Target, a polyprenyl synthetase family protein from Alphaproteobacteria: MVAERSEEDCKALSSFGYNIGIAFQLVDDVLDYSARQTTLGKTVGDDFRDGKITLPTVLAFSAADGDEKAFWRRTLEDQEQKKGDFRRALGLLEKSGALTATLERAREYGSRARSSLEAFPNSDIKSSLLEAIDFAIYRSY

Starting minibinder: SVREWWLEGFEIMRRERLSDEEARRLIDEFLRGTEEPVRRIVIAAGIYASLYERELLRDEARLLQ

Every structure and outcome here is a computed prediction, with nothing measured in the lab.

## Variant 1: G33S

The binder's Gly33 sits in a loop and only grazes target Arg5. Is predicted binding gained or reduced with G33S?

Prediction: Gained, by a wide margin. Ser33 also only grazes Arg5, so its own contacts do not explain the result. Elsewhere, binder Glu60 and Leu63 meet target Ile53 and Val58, respectively, while binder Trp6 loses its packing against target Gly21 and binder Arg3 nears the like charge of target Arg139. Serine is less flexible than glycine and may steady the loop. This variant becomes the current lead.

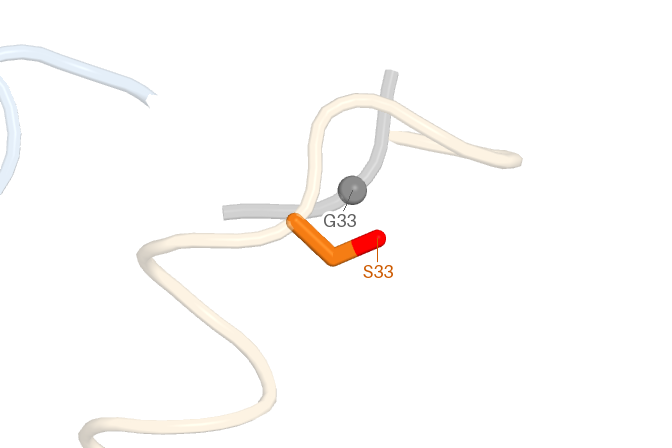
G33S, with no target residue near enough to draw; close-ups show the old side chain in gray, the new one in orange and target residues in blue. Throughout, dashed lines are the polar contacts of just the one model drawn; some don't hold up in repeat predictions, and the text doesn't count them.

## Variant 2: E53I

Glu53, in the binder's third helix, lies against target Lys52 and forms a salt bridge with it. What does E53I do to predicted affinity for the target?

Prediction: Lowers it sharply. The variant cannot be placed on the target with confidence, so its contacts are unknown. A greasy, beta-branched side chain plausibly suits this polar spot poorly, since it offers the lysine neither a charge nor a hydrogen bond. Glu53 stays.

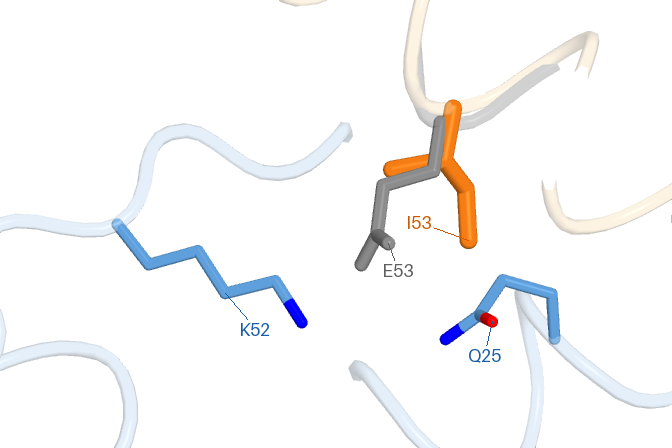
E53I, with the variant laid onto the earlier design's pose beside target Gln25 and Lys52.

## Variant 3: R32S

Arg32, in the binder's second helix, rests against target Cys10 and shares a backbone-to-backbone hydrogen bond with target Arg5. Is R32S expected to hold the target more firmly than the current lead does?

Prediction: No, far less firmly. Ser32 keeps the backbone bond but loses Cys10, and binder Val38 and Leu63 part from target Leu129 and Val58. Serine is short and a poor helix former, so it may both cover less surface and loosen the end of this helix. The substitution is dropped.

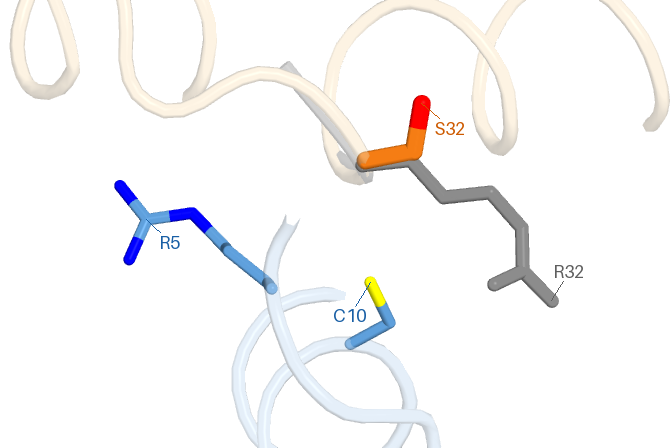
R32S beside target Arg5 and Cys10.

## Variant 4: V42M

Val42, in the binder's third helix, makes no consistent contact with the target. Does V42M gain or lose predicted binding?

Prediction: It gains a great deal. Met42 reaches target Ile20 and Phe24, although binder Arg3 loses contact with target Phe135, as does binder Leu63 with target Val58. The longer, flexible methionine probably fills a hydrophobic space that valine leaves open, and it is also more at home in a helix. V42M joins G33S in the current lead.

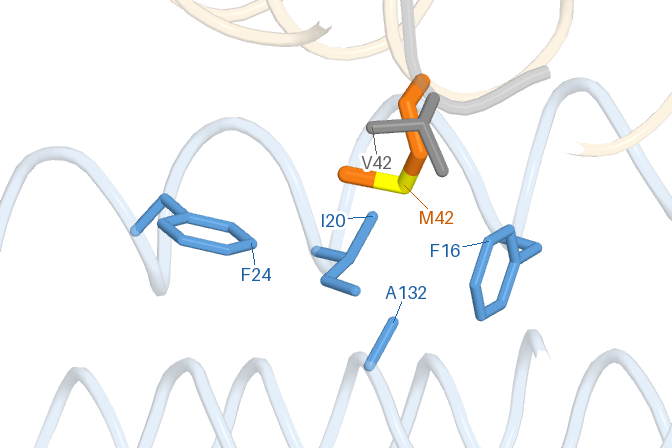
V42M among target Phe16, Ile20, Phe24 and Ala132.

## Variant 5: A49Q

Ala49, in the binder's third helix, sets its methyl group against target Gly21. How does A49Q affect modelled affinity?

Prediction: Lowers it greatly. Gln49 touches target Gly21, Phe24 and Gln25 and hydrogen-bonds to Gln25. The binder's first helix also changes partners, with Arg3 losing its salt bridge to target Asp28 and bonding to the backbone of target Thr39. A glycine lets a neighboring helix come very close, so extra bulk opposite it probably disturbs the fit despite the added contacts. Ala49 is retained.

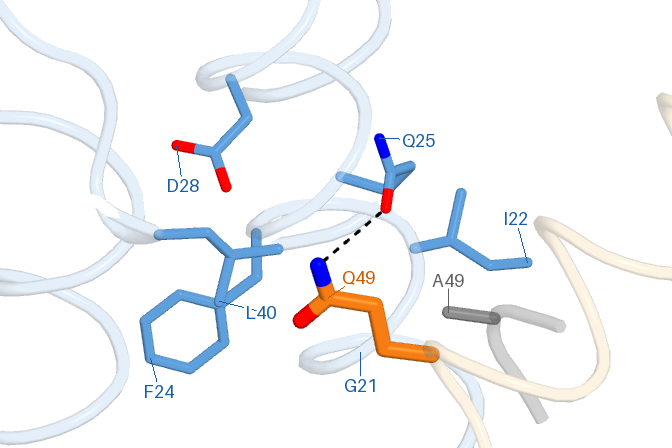
A49Q with target Gly21, Ile22, Phe24, Gln25, Asp28 and Leu40.

## Variant 6: L64M

Leu64, near the end of the binder's third helix, leans on target Phe61. Does L64M give a firmer predicted hold than the current lead has?

Prediction: No, about as firm. Met64 keeps Phe61, adds target Ile53 and makes a backbone hydrogen bond to target Arg73. These additions bring no clear benefit, suggesting that either hydrophobic side chain covers this patch adequately. The current lead keeps Leu64.

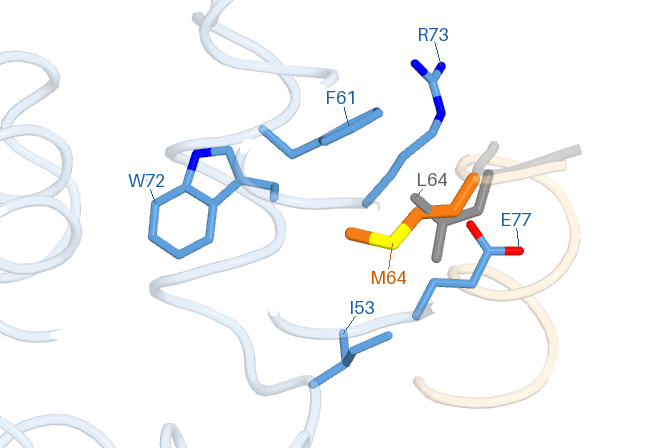
L64M near target Ile53, Phe61, Trp72, Arg73 and Glu77.

## Variant 7: A49L

The binder's Ala49 faces target Gly21 where two helices meet. Is computed binding gained or reduced with A49L?

Prediction: Reduced, and heavily. The binder adopts a different pose, with Leu49 against target Asp9, Cys10 and Leu13. Since polar glutamine and nonpolar leucine both fare badly, size is the likely problem: the original arrangement seems to leave room for only a small side chain. The substitution is not kept.

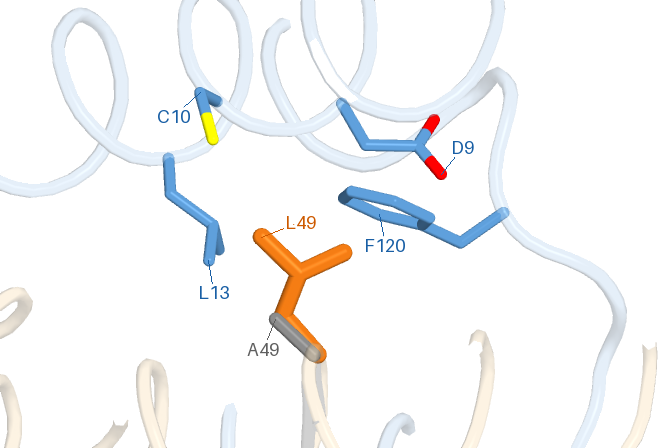
A49L, with the old binder laid onto the new pose near target Asp9, Cys10, Leu13 and Phe120.

## Variant 8: W6N

Trp6, in the binder's first helix, spreads across target Phe24, Gln25 and Asp28 and hydrogen-bonds to the backbone of target Gly21. What does W6N do to expected affinity?

Prediction: Lowers it. Of those partners, Asn6 retains only Phe24, and new contacts between binder Glu53 and target Gln25 do not make up the difference. Tryptophan combines a broad ring with a hydrogen bond donor, and asparagine is probably too small to stand in for it. Trp6 remains.

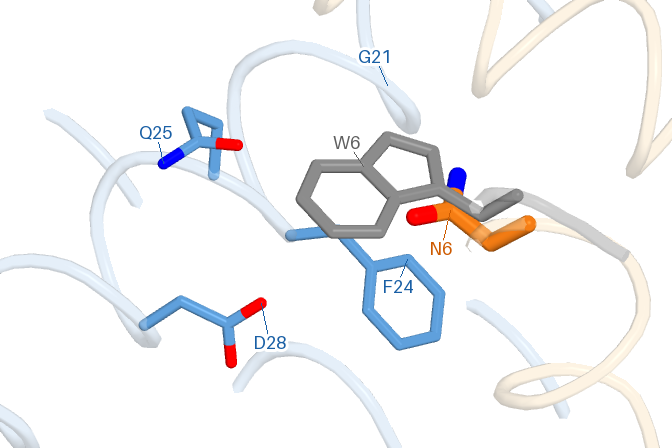
W6N opposite target Gly21, Phe24, Gln25 and Asp28.

## Variant 9: R32N

In the current lead, binder Arg32 has a salt bridge to target Glu7 as well as its contact with Cys10 and backbone bond with Arg5. Is the target predicted to be bound more firmly with R32N?

Prediction: No, less firmly. Asn32 merely brushes Arg5 and Cys10, and both the backbone bond and the salt bridge disappear. Like serine, asparagine is short and unfavorable in a helix, which may matter more than any single lost contact. Arg32 stays.

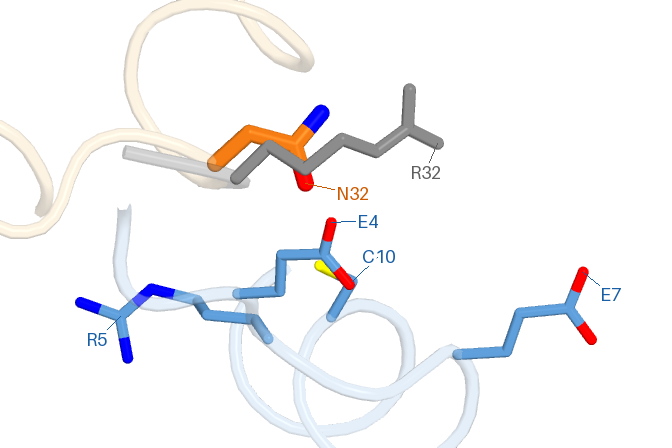
R32N alongside target Glu4, Arg5, Glu7 and Cys10.

## Variant 10: Y48F

Tyr48, in the binder's third helix, lies along target Ser14, Gly17 and Tyr18 and hydrogen-bonds to Ser14. Is modelled binding gained or reduced with Y48F?

Prediction: Greatly reduced. Phe48 touches the same residues but lacks the hydroxyl group and loses the hydrogen bond. Binder Val38 also slips away from target Leu129. With the ring contacts preserved, the bond to Ser14 is the likely cause, perhaps because it helps align the two helices. Tyr48 is retained.

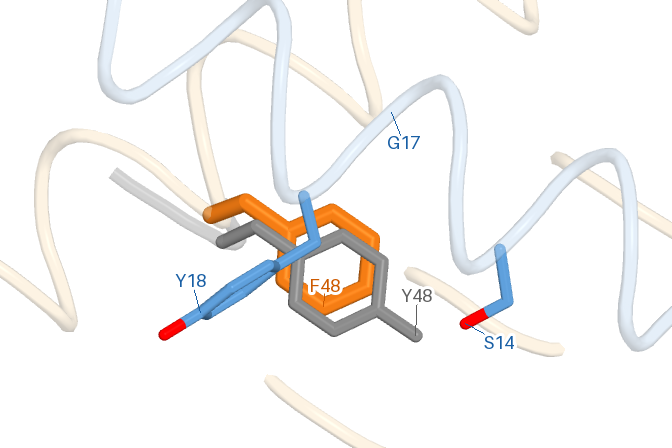
Y48F against target Ser14, Gly17 and Tyr18.

## Variant 11: F10K

Phe10, in the binder's first helix, makes only glancing contact with target Gln25. What happens to predicted affinity with F10K?

Prediction: It rises. Lys10 hydrogen-bonds to Gln25, and binder Tyr52 and Glu53 now settle against that glutamine too. A long, flexible hydrogen bond donor seems to suit the polar amide better than an aromatic ring does. F10K is carried forward with G33S and V42M in the current lead.

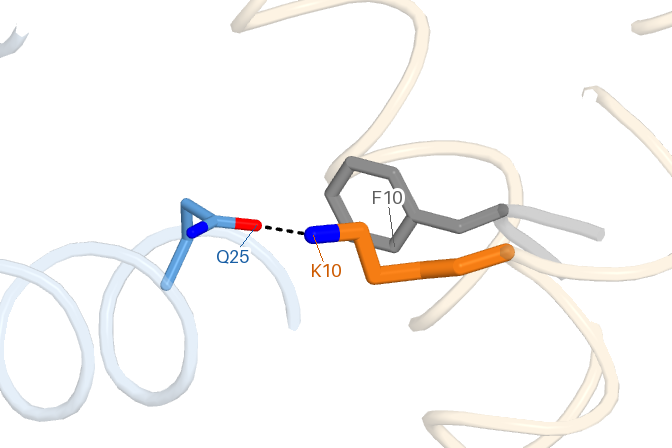
F10K next to target Gln25.

## Variant 12: R3Q

Arg3, in the binder's first helix, touches target Phe24 and forms a salt bridge with target Asp28, but also sits near the positive charge of target Arg139. Is R3Q expected to bind more firmly than the current lead?

Prediction: No, about as firmly. Gln3 rests against target Phe24 and Phe135. Removing the charge takes away an attraction and a repulsion together, and the two may roughly cancel. The current lead keeps Arg3.

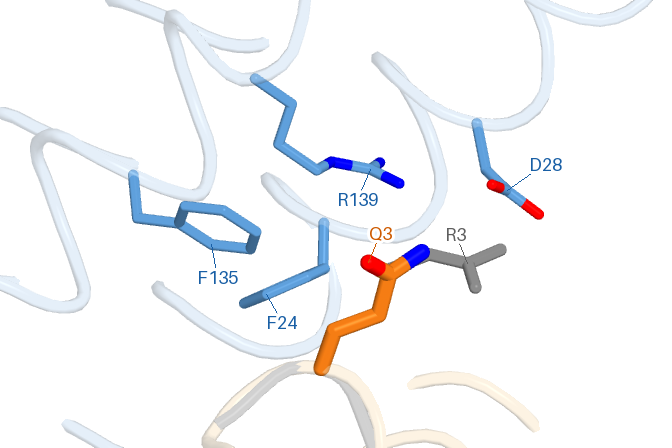
R3Q among target Phe24, Asp28, Phe135 and Arg139.

## Variant 13: Y52F

Tyr52, in the binder's third helix, covers target Ile22, Gln25 and Leu26. Is predicted binding gained or reduced with Y52F?

Prediction: Neither; it is essentially unchanged. Phe52 keeps Ile22 and Leu26 but loses Gln25, while binder Leu56 picks up target Leu55. Unlike binder Tyr48, this tyrosine has no hydrogen bond to the target, so its ring probably does most of the work. The substitution is not carried forward.

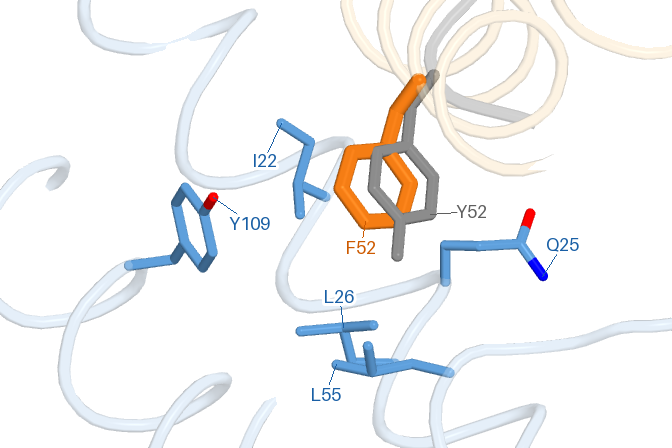
Y52F with target Ile22, Gln25, Leu26, Leu55 and Tyr109.

## Variant 14: A45N

Ala45, in the binder's third helix, sits against target Gly17. What does A45N do to computed affinity?

Prediction: Lowers it steeply. Asn45 contacts target Gly17 and Ile20, but binder Met42 loses Ile20. Binder Trp6 also loses its bond to the backbone of target Gly21, and binder Tyr52 leaves target Gln25. The larger, polar side chain probably crowds a tight, mostly nonpolar junction and displaces its neighbors. Ala45 stays.

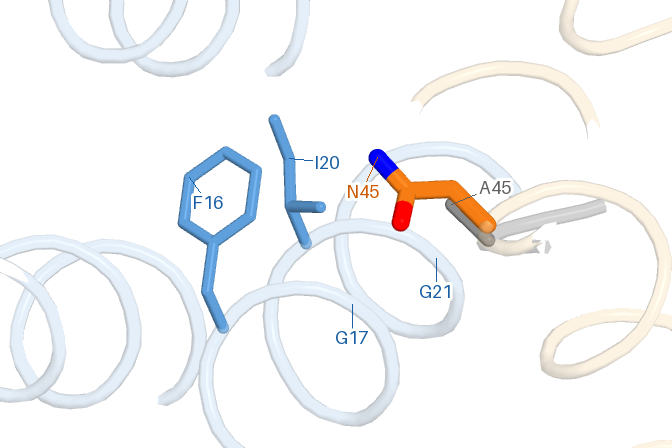
A45N facing target Phe16, Gly17, Ile20 and Gly21.

## Variant 15: E60Q

Glu60, late in the binder's third helix, touches target Val58 and has no salt bridge to the target. Does E60Q tighten the predicted hold relative to the current lead?

Prediction: No, it is much the same. Gln60 contacts target Ile53 instead of Val58. The side chains are similar in size, and the negative charge appears to contribute little here. Glu60 remains.

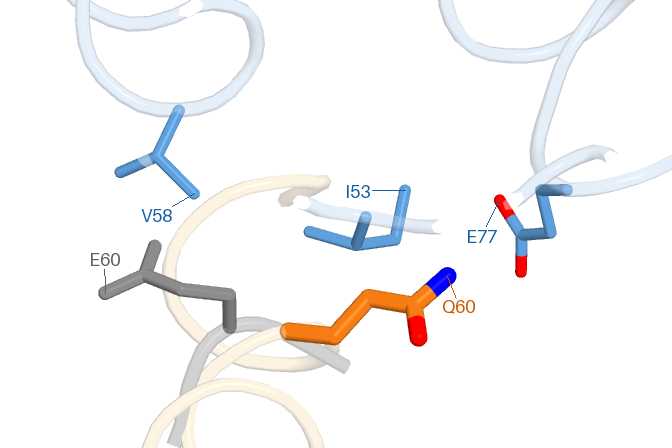
E60Q near target Ile53, Val58 and Glu77.

## Variant 16: E60D

The binder's Glu60 reaches target Val58, and aspartate offers the same charge on a shorter side chain. Is expected binding gained or reduced with E60D?

Prediction: Neither; it stays about level. Asp60 has no lasting contact with the target, and binder Leu64 loses its backbone hydrogen bond to target Arg73. Together with E60Q, this suggests that the interface depends little on position 60. The current lead is unchanged.

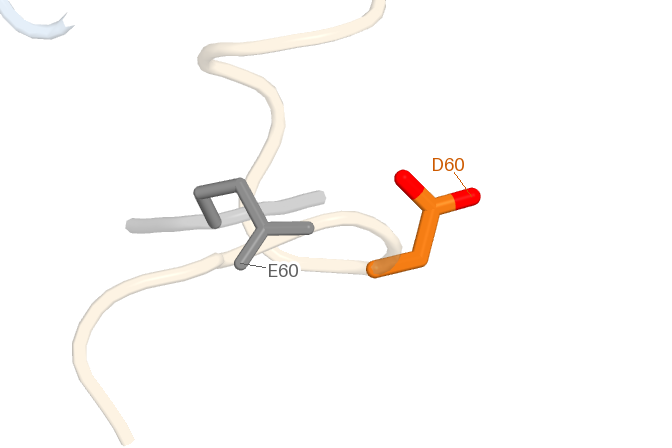
E60D, with the old binder laid onto the new pose and no target residue near enough to draw.

## Variant 17: E53H

Binder Glu53 now touches and hydrogen-bonds to target Gln25 and forms a salt bridge with target Lys52, while lying near the like charge of target Asp29. How does E53H affect predicted affinity?

Prediction: Leaves it about the same. His53 lies against Lys52 and hydrogen-bonds to the backbone of target Ile53. Binder Leu56, Leu57 and Leu63 gain hydrophobic contacts, while binder Tyr52 loses Gln25. The salt bridge thus looks replaceable, and the contrast with E53I suggests that the site prefers a side chain capable of polar bonding. Glu53 is kept.

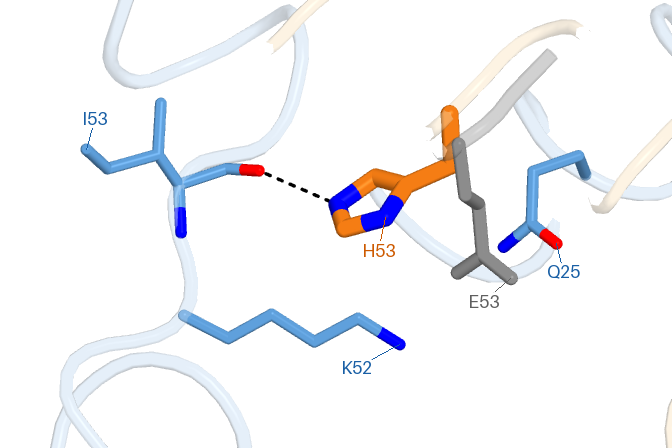
E53H beside target Gln25, Lys52 and Ile53.

## Variant 18: R32E

The binder's Arg32 pairs with target Glu7, touches Cys10 and bonds through its backbone to Arg5. Is the charge reversal R32E predicted to bind more firmly than the current lead?

Prediction: No, about as firmly. Glu32 only skims target Arg5 and Cys10, much as asparagine does, so the contacts do not explain why it fares better. Positive charge appears dispensable. Arginine and glutamate are both longer and better helix formers than serine or asparagine, which could account for the pattern. Arg32 stays.

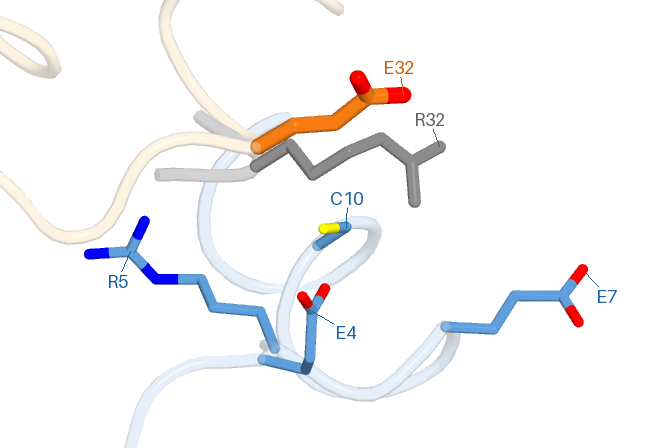
R32E near target Glu4, Arg5, Glu7 and Cys10.

## Variant 19: L63V

Leu63, near the end of the binder's third helix, has no stable target contact in the current lead. Is modelled binding gained or reduced with L63V?

Prediction: Neither; it hardly changes. Val63 meets target Phe61, while the distant salt bridge between binder Arg32 and target Glu7 is lost. As with positions 60 and 64, this end of the helix seems to accept conservative substitutions. Leu63 is retained.

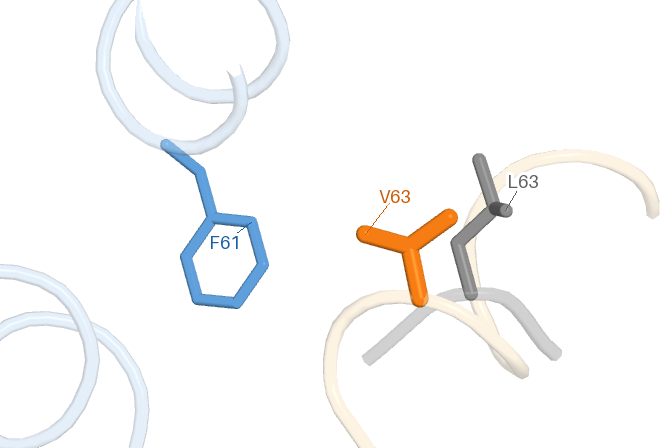
L63V next to target Phe61.

## What the predictions favor

The best design overall carries G33S, V42M and F10K. It is predicted to bind far better than the starting minibinder, and its interface is modelled with confidence.

Final sequence: SVREWWLEGKEIMRRERLSDEEARRLIDEFLRSTEEPVRRIMIAAGIYASLYERELLRDEARLLQ

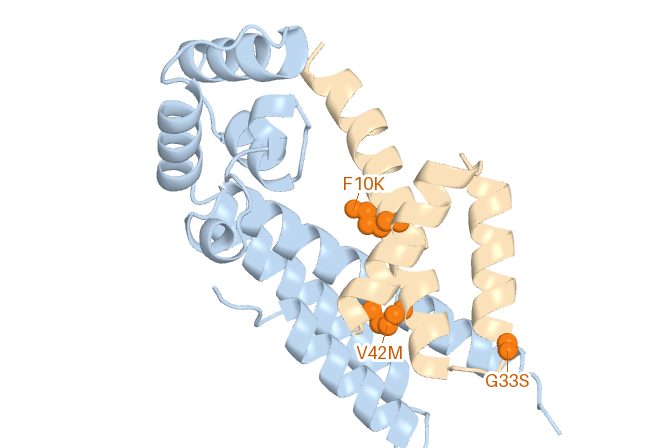
The whole final complex, with the target in pale blue, the binder in pale orange and side chains that differ from the start as orange spheres.

The predictions favor a third binder helix that fits closely against the target, with small alanines at positions 45 and 49 opposite target Gly17 and Gly21. Beside them, binder position 42 benefits from a long hydrophobic side chain, methionine, reaching target Ile20 and Phe24, and position 48 needs tyrosine's hydroxyl for target Ser14. At binder position 52, either tyrosine or phenylalanine covers target Ile22 and Leu26. Binder Leu31, Val38 and Ile41 add hydrophobic contacts, though no variant tests them.

In the binder's first helix, the favored residues are the broad Trp6 across target Phe24 and the hydrogen bond donor Lys10 at target Gln25. Binder position 53 does best with a polar residue, glutamate or histidine, near target Lys52. Position 32 accepts a long, helix-friendly side chain of either charge, and serine is preferred to glycine in the loop at 33. Binder positions 3, 60, 63 and 64 tolerate the substitutions tried.

The predictions argue against adding bulk at binder positions 45 or 49, removing the hydroxyl at 48, shrinking Trp6, or placing serine or asparagine at 32 or isoleucine at 53.